Fitting a minibinder to a Gordonia MaoC-like protein

An exposed strand edge poses a mixed chemical problem: its backbone needs hydrogen-bond partners, while the side chains around it may be oily or charged. The target, a MaoC-like domain-containing protein from Gordonia, presents such an edge beside a helical surface. A 66-residue minibinder meets it with a strand, two helices and nearby loops. All structures and mutation effects here are inferred by computation, not measured.

Target sequence: MDKLYGDDLRVGTVYRFGRHEVTHDELVEFAQKWDPQDFHSDAAAADDGAYDGLIASGVHTMAINQRLSVEAMYRHWHVIAGRSVDVRFLRPVRVGDVLSGQGEIMRIDHEPDRRRAFVAVERTLTNQTGRQVLAVSTTLYVHLAPTPGDQLRSRAAP

Starting binder: SMLELYLKAFSMLTPEQRAKIFQGGARLRFDFIYPGDDDDDGSDDIDNVTLVLAVTFEPVDYDDDN

Structure prediction before any mutation:
């Protein structure tokens, strides 16, 4: 399968994410492994706590957003690496929430001497009631398409 | 992967900070610092990335309207 290079991306392109339903077991199992706070992993303690019930760990919500982003965007691009991620946590995610979202390419700067493009993407994750739970500003690097000379000289140096 | 970097970043937070993530417009900024621009051999050294984390917490009222 042919992935897109930075040359193929266009500012303003919107990628719609698929859906992810947050189940009870998923939420508790993730929290027990990675963020074992009472309101993430113990329903009884969560009911008496600051959030009035279980909520997903923040890193779990970020992981869901990342997986949906990979499926909609990043797996189809020649991604080099992430450069920055600016995450705003807007609403708790609870058992039974159905999350979806989108990513929009906001900026592309070609850096041909580094054989890469700098790409800025705005992502949002939205629950089943249409409210945003997460907003993420991301910058990353994507490979530029090789020229015929580049392919012959890649990693070989002149 | 990005998930591994996210998990590393969250591990840099104290348990108190992690518990406060949804108590108000928490904003986490992660910068990934790759080794210098001096190497023109195309070294994208992802394995040597330095993670810089900045966290801001602000008071918030949770919206019950979901």
């Amino acid at each position: 399968m042919d992935k897109l290079y930075g040359d193929d991306l266009r500012v303003g392109t919107v990628y719609r994410f698929g859906r992810h339903e947050v189940t009870h077991d998923e939420l508790v199992e993730f929290a027990q492994k990675w963020d074992p706070q009472d309101f993430h992993s113990d329903a009884a303690a969560a009911d008496d706590g600051a959030y009035d019930g279980l909520i997903a760990s923040g890193v779990h919500t970020m992981a869901i957003n990342q997986r949906l982003s990979v499926e909609a965007m990043y797996r189809h691009w020649h991604v080099i690496a992430g450069r920055s991620v600016d995450v705003r946590f807007l609403r708790p995610v609870r058992v039974g929430d159905v999350l979806s979202g989108q990513g929009e390419i906001m900026r592309i700067d070609h850096e041909p001497d580094r054989r890469r493009a700098f790409v800025a993407v705005e992502r949002t994750l939205t629950n089943q009631t249409g409210r945003q739970v997460l907003a993420v500003s991301t910058t990353l690097y994507v490979h530029l398409a090789p020229t015929p000379g580049d392919q012959l000289r890649s990693r070989a140096a002149p | 992967s990005m998930l591994e970097l996210y998990l590393k970043a969250f591990s840099m937070l104290t348990p108190e900070q992690r518990a406060k993530i949804f108590q108000g417009g928490a904003r986490l900024r992660f910068d990934f610092i790759y080794p210098g621009d001096d190497d023109d051999d195309g070294s994208d050294d992802i394995d040597n990335v330095t993670l810089v984390l900045a966290v801001t917490f602000e008071p918030v009222d949770y919206d019950d309207d979901n």

Each step mutates the baseline, the best binder so far. A mutation carries forward only when its variant becomes the new baseline.

1. Binder Phe30 pairs its backbone with target Val85 and packs against Met62, Val85 and Val87. Is F30R predicted to help or hurt? Result: It hurts badly. No reliable pose emerges, probably because arginine brings a charge into a hydrophobic patch with nothing to balance it.

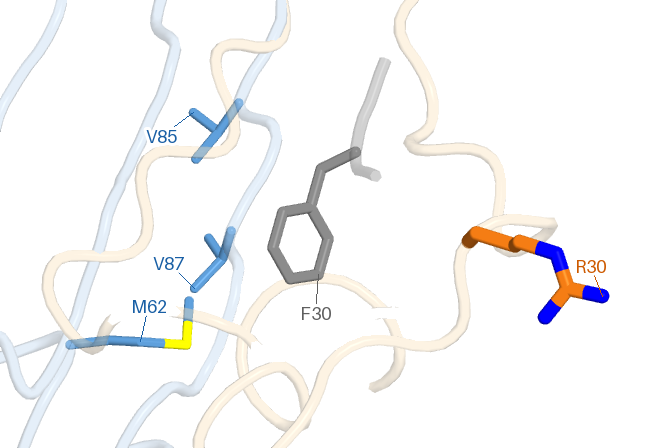
F30R overlaid on the earlier pose, with the old side chain gray, the new one orange, and target Met62, Val85 and Val87 blue. Only one of the repeated predictions is pictured each time, with dashes for its possible hydrogen bonds; only those that persist from model to model count as bonds in the text.

2. On the same strand, binder Leu28 pairs with the backbone of target Val87 and touches Phe89. For predicted binding, is L28R an improvement or a regression? Result: A large regression. The binder cannot be placed with confidence. Burying a charge beside the aromatic ring likely costs too much.

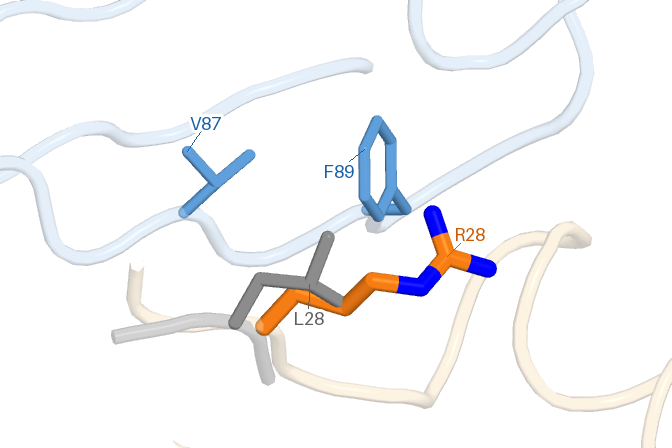
L28R beside target Val87 and Phe89.

3. Binder strand residue Phe32 lies along target Gly82 to Val85 and pairs with the Arg83 backbone. Where is F32W predicted to land relative to the baseline? Result: On par, so it is not kept. Tryptophan preserves the pairing and the packing except at Gly82, suggesting that either aromatic ring can cover this stretch.

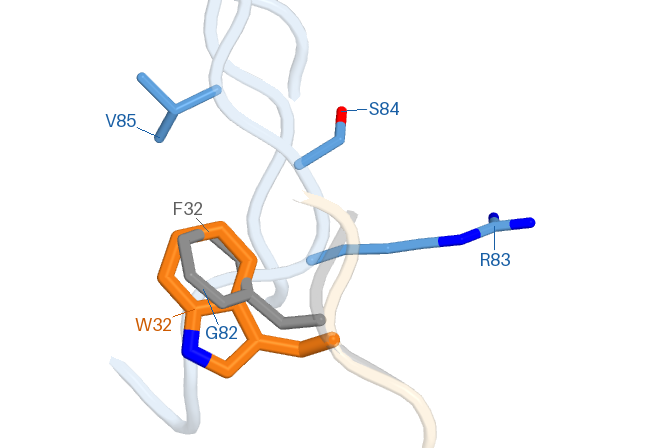
F32W with target Gly82, Arg83, Ser84 and Val85.

4. Binder Phe30 still rests against target Met62, Val85 and Val87. How is predicted binding affected by F30I? Result: Very positively, making this the new baseline. Ile30 keeps the backbone pairing but packs only against Val85. Binder Phe22 gains target His40, while binder Leu3 loses target Ala63. A smaller, beta-branched hydrophobe may suit the strand and let the surfaces settle together.

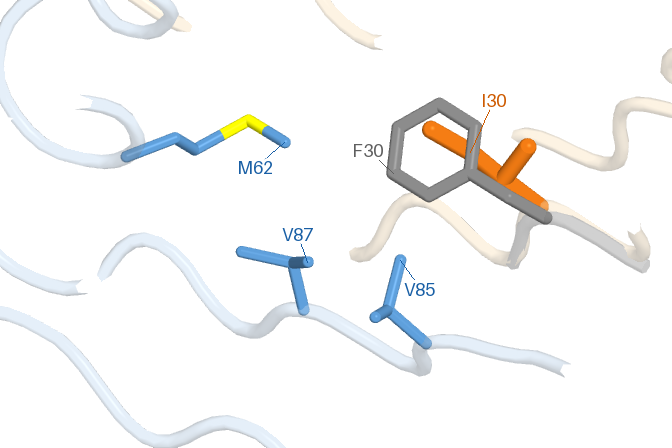
F30I near target Met62, Val85 and Val87.

5. Binder Asp41 sits in a loop without lasting target contact. Is D41S a predicted upgrade for binding? Result: No, a sideways move, and the baseline stands. Serine finds no steady partner either, and the loss of packing between binder Tyr34 and target Gly82 appears to matter little.

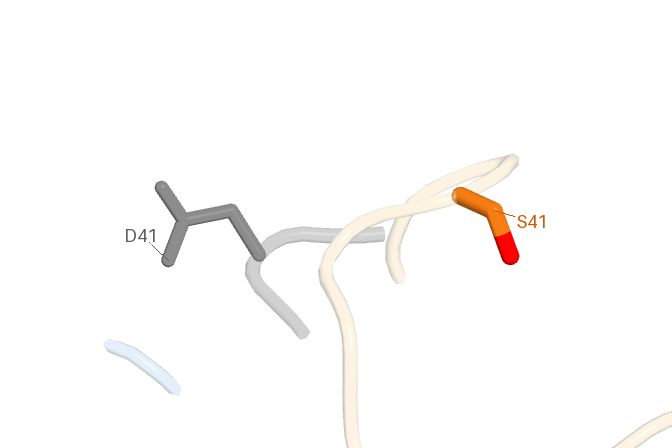
D41S, with the old binder overlaid on the new pose and no target residue close enough to draw.

6. Binder Phe32 now covers target Arg83, Ser84 and Val85, with backbone bonding to Arg83. Is F32Q expected to help or hurt? Result: It hurts. Glutamine stays paired but packs only against Gly82 and Arg83. Among other shifts, binder Tyr6 stops packing against target Gln66 and Val85. A flexible amide probably covers the strand less well than a ring.

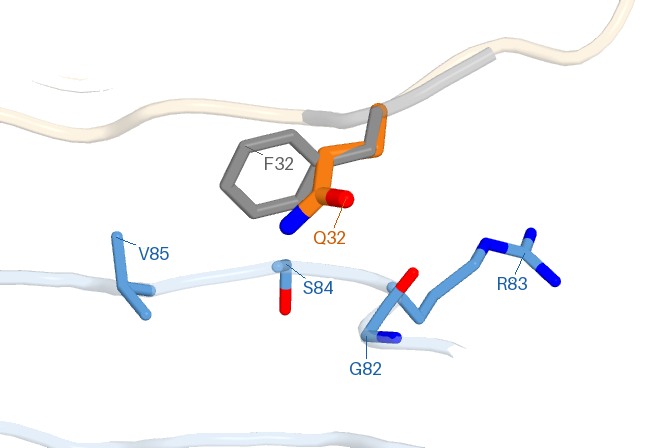
F32Q along target Gly82 to Val85.

7. Arg18, in the binder's second helix, forms a salt bridge with target Asp35. Is R18P an improvement or a regression in modelled binding? Result: A severe regression, with no dependable pose. Proline removes the charge and also lacks the backbone hydrogen a helix needs, so helix distortion is a likely cause.

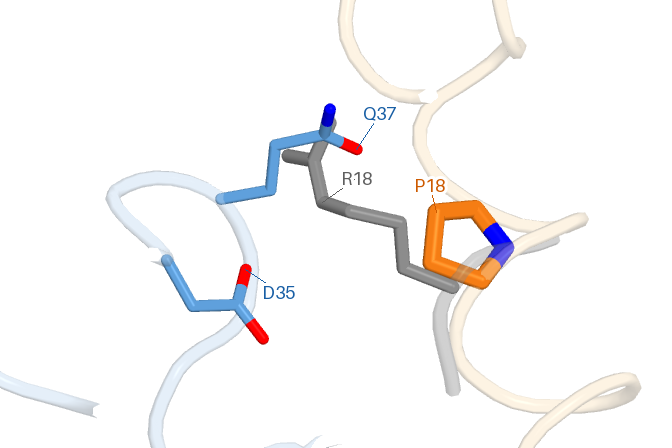
R18P near target Asp35 and Gln37.

8. Asp65, in the binder's terminal loop, has no consistent target partner. Where does D65M land against the baseline in the predictions? Result: Above it, and it carries forward with F30I. Methionine packs against target Leu90 and Arg91, plausibly adding useful nonpolar contact at the rim. Binder Leu3 also gains target Phe30 and Trp34. The variant advances despite some losses, including binder Arg18's salt bridge to target Asp35.

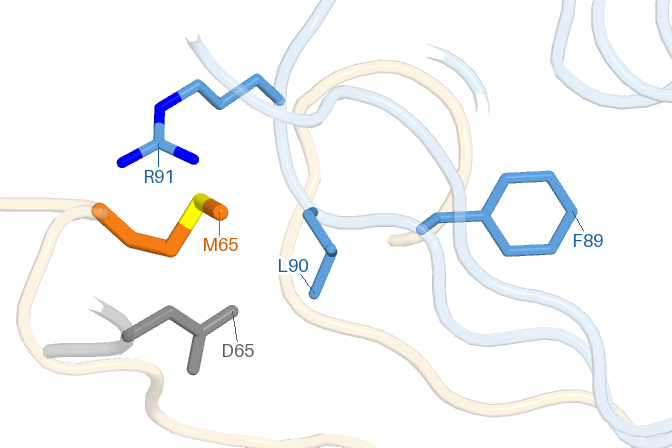
D65M by target Phe89, Leu90 and Arg91, with the old binder overlaid on the new pose.

9. Binder loop residue Asp37 makes a salt bridge with target Arg114. How does D37E affect computed binding? Result: It doesn't, really, so aspartate stays. A backbone hydrogen bond to Arg114 replaces the bridge, and binder Ile46 reaches target Ala81. The loop seems able to accommodate either acid.

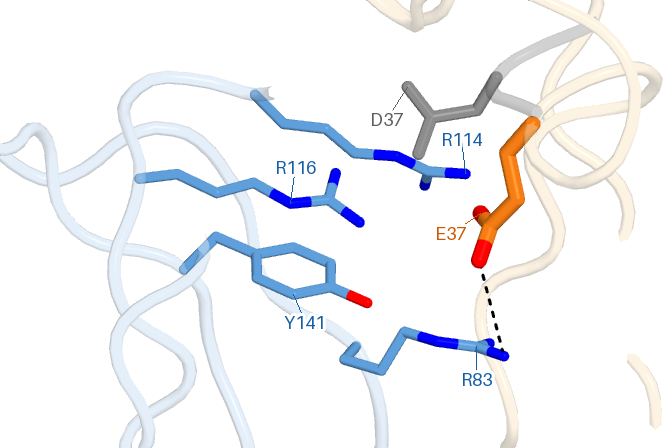
D37E among target Arg83, Arg114, Arg116 and Tyr141.

10. Phe10, in the binder's first helix, lies against target Gly58, Val59 and Met62. Is F10H an expected upgrade for binding? Result: No, a downgrade. Histidine retains only Val59. Its smaller, more polar ring is probably a poorer match for this nonpolar face of the target helix.

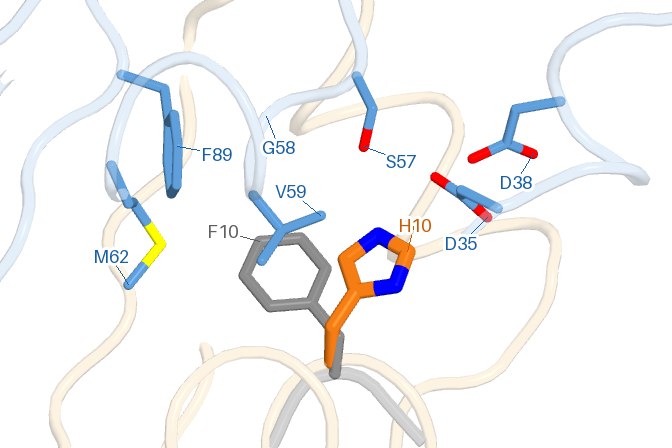
F10H with nearby target residues, including Gly58, Val59, Met62 and Phe89.

11. On the same helix, binder Tyr6 touches target Met62 and hydrogen-bonds to Gln66. Is Y6I predicted to help or hurt? Result: It hurts. Isoleucine packs against target Val59 and Met62 but cannot supply the hydrogen bond. Tyrosine's reach and polar tip may both matter, though this mutation does not separate them.

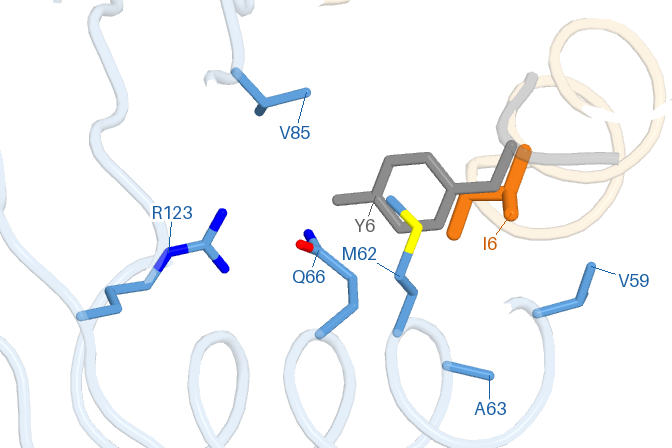
Y6I with target residues including Val59, Met62 and Gln66.

12. Ile21, in the binder's second helix, leans on target Phe89. For predicted binding, is I21K an improvement or a regression? Result: A regression. The pose shifts and lysine lies against target Phe39 and Tyr51, while binder Phe22 leaves target Ile55 and Ala56 and meets Phe89. The charged side chain likely avoids the oily spot that isoleucine fills.

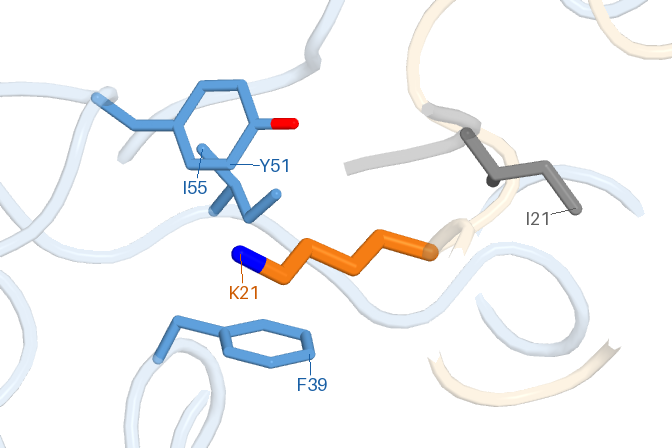
I21K by target Phe39, Tyr51 and Ile55, with the old binder overlaid on the new pose.

13. Binder Phe32 spans target Gly82 to Val85 in the current baseline. Where is F32E expected to land by comparison? Result: Far below. No trustworthy pose is found. Although target Arg83 is nearby, any attraction to it apparently cannot repay losing the ring and drawing a carboxylate out of water.

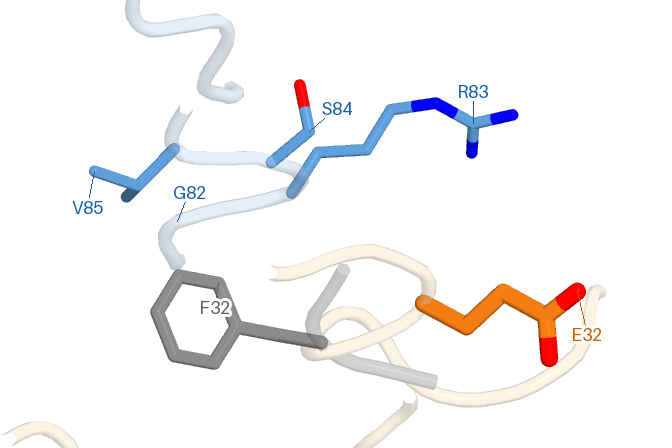
F32E beside target Gly82, Arg83, Ser84 and Val85.

14. Binder Phe32 lays a flat ring over that same stretch of target strand. How is modelled binding affected by F32I? Result: Negatively. Isoleucine keeps the backbone pairing but packs only against target Arg83. Hydrophobicity alone seems insufficient here, where a broad aromatic face can cover more of the strand.

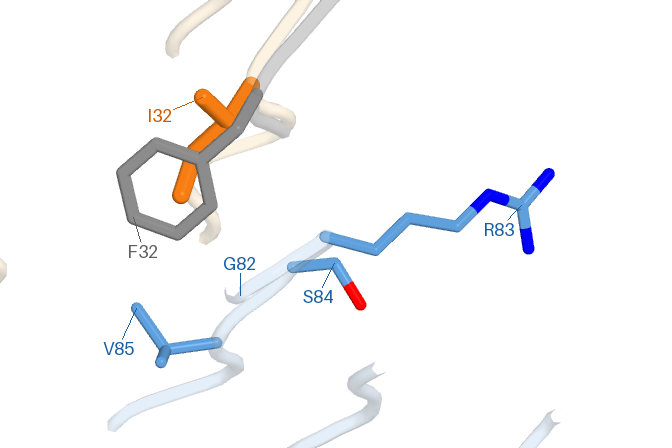
F32I along target Gly82 to Val85.

15. Binder Arg18 now only grazes target Asp38. Is R18K a predicted upgrade for binding? Result: No, a sideways move, and arginine stays. Lysine forms a salt bridge with that aspartate, and binder Phe10 gains target Phe89, without a net benefit. Either helix-compatible, positive side chain appears acceptable.

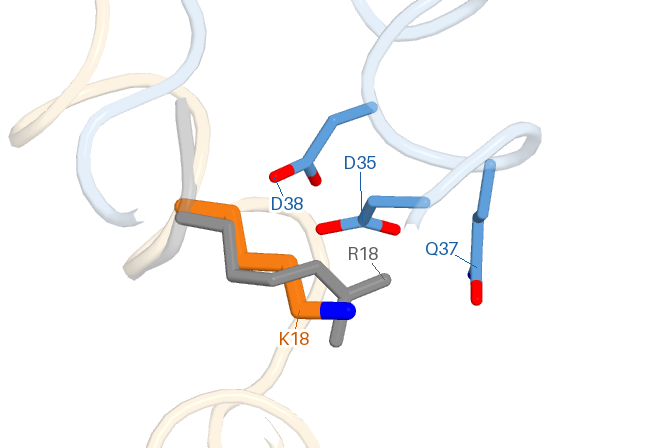
R18K near target Asp35, Gln37 and Asp38.

16. The binder's own Asp38 lies in a loop and makes no persistent target contact. Is D38W expected to help or hurt? Result: Neither, so it is dropped. Tryptophan also finds no stable contact, and a large hydrophobe presumably adds little without a surface to settle on.

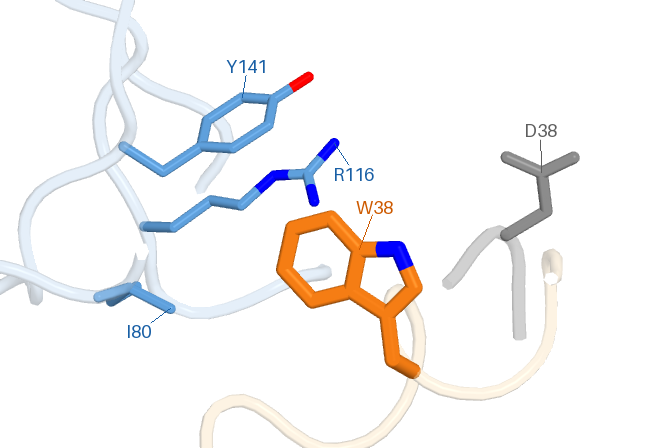
D38W with target Ile80, Arg116 and Tyr141, the old binder overlaid on the new pose.

17. Next in that loop, binder Asp39 likewise lacks a regular target partner. Is D39S an improvement or a regression in computed binding? Result: Neither; it performs on par and is not kept. Serine remains unengaged, suggesting that this charge contributes little to the interface.

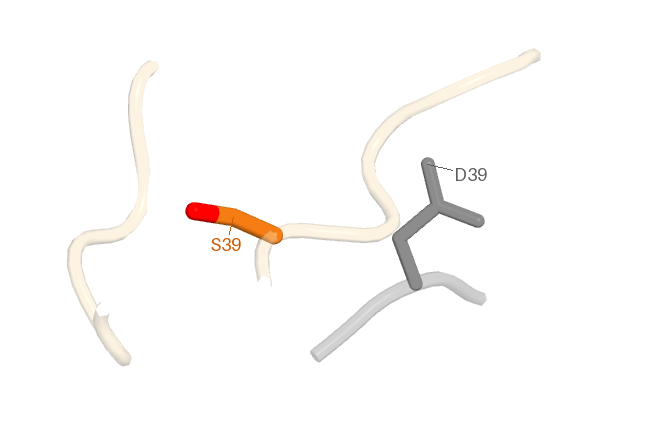
D39S, with the old binder overlaid on the new pose and no target residue within drawing range.

18. Binder Leu28 still pairs with target Val87 and rests against Phe89. Where is L28Y predicted to land relative to the baseline? Result: Far below it. Tyrosine keeps those contacts, but the pose moves: binder Leu3 loses target Phe30 and Trp34, and binder Phe22 trades target Ala56 for Tyr51. The local contacts do not explain the drop, though the larger, polar-tipped ring may wedge the binder out of position.

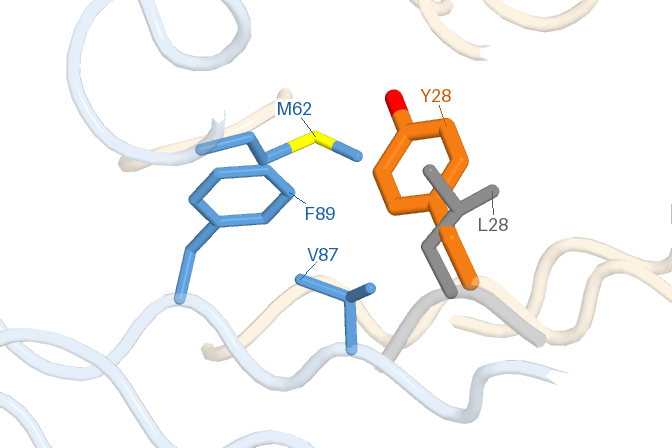
L28Y beside target Met62, Val87 and Phe89.

19. Phe22, in the binder's second helix, contacts target Phe39, Ile55, Ala56 and Ser57. How is predicted binding affected by F22A? Result: Positively, and the variant becomes the baseline. Alanine keeps Phe39 and Ile55. Binder Arg18 regains its bridge to target Asp35 and binder Ile46 meets target Ala81, although some packing is lost elsewhere. Removing bulk may let the helix seat more comfortably.

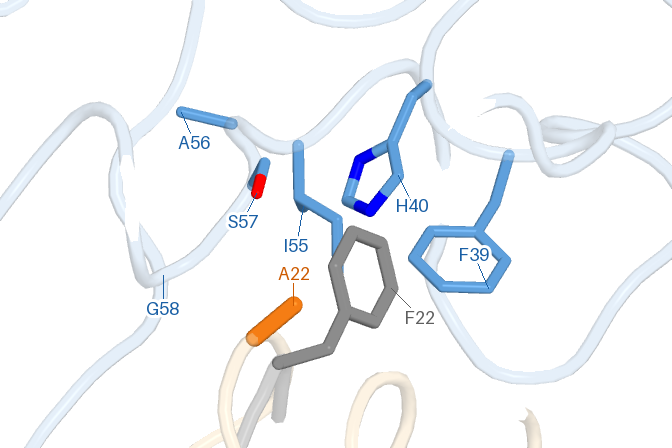
F22A with target Phe39, His40 and Ile55 to Gly58.

The best design overall is F30I/D65M/F22A, which has a confidently modelled interface and is predicted to bind far better than the start.

Final binder: SMLELYLKAFSMLTPEQRAKIAQGGARLRIDFIYPGDDDDDGSDDIDNVTLVLAVTFEPVDYDDMN

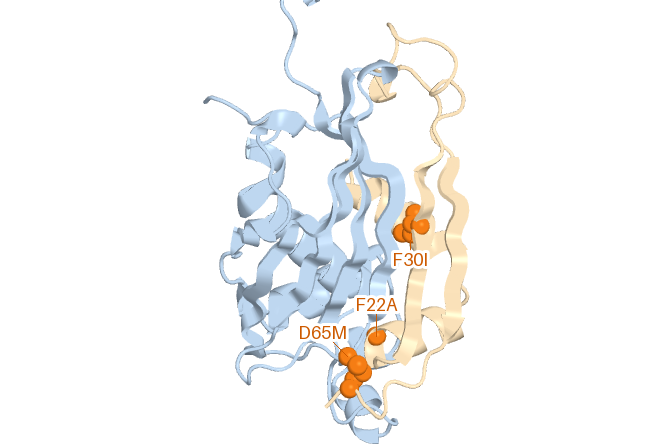
The final complex, with the target pale blue, the binder pale orange and side chains that differ from the start as orange spheres.

The predictions favor a binder strand paired with the target backbone from Arg83 to Phe89 and carrying carefully sized hydrophobes: leucine at binder position 28, compact isoleucine at 30 and an aromatic ring at 32. On the binder's helices, they favor Tyr6 reaching target Gln66, Phe10 covering target Val59 and Met62, Ile21 against target Phe89, arginine or lysine at 18, and a small residue at 22. At the rim, they favor methionine at binder position 65, beside target Leu90.

The substitutions tried at binder loop positions 37, 38, 39 and 41 make little predicted difference. The choices to avoid in the binder are charges at 21, 28, 30 or 32, a more polar ring at 10, loss of the ring at 6 or 32, proline at 18, and excess bulk at 22, 28 or 30.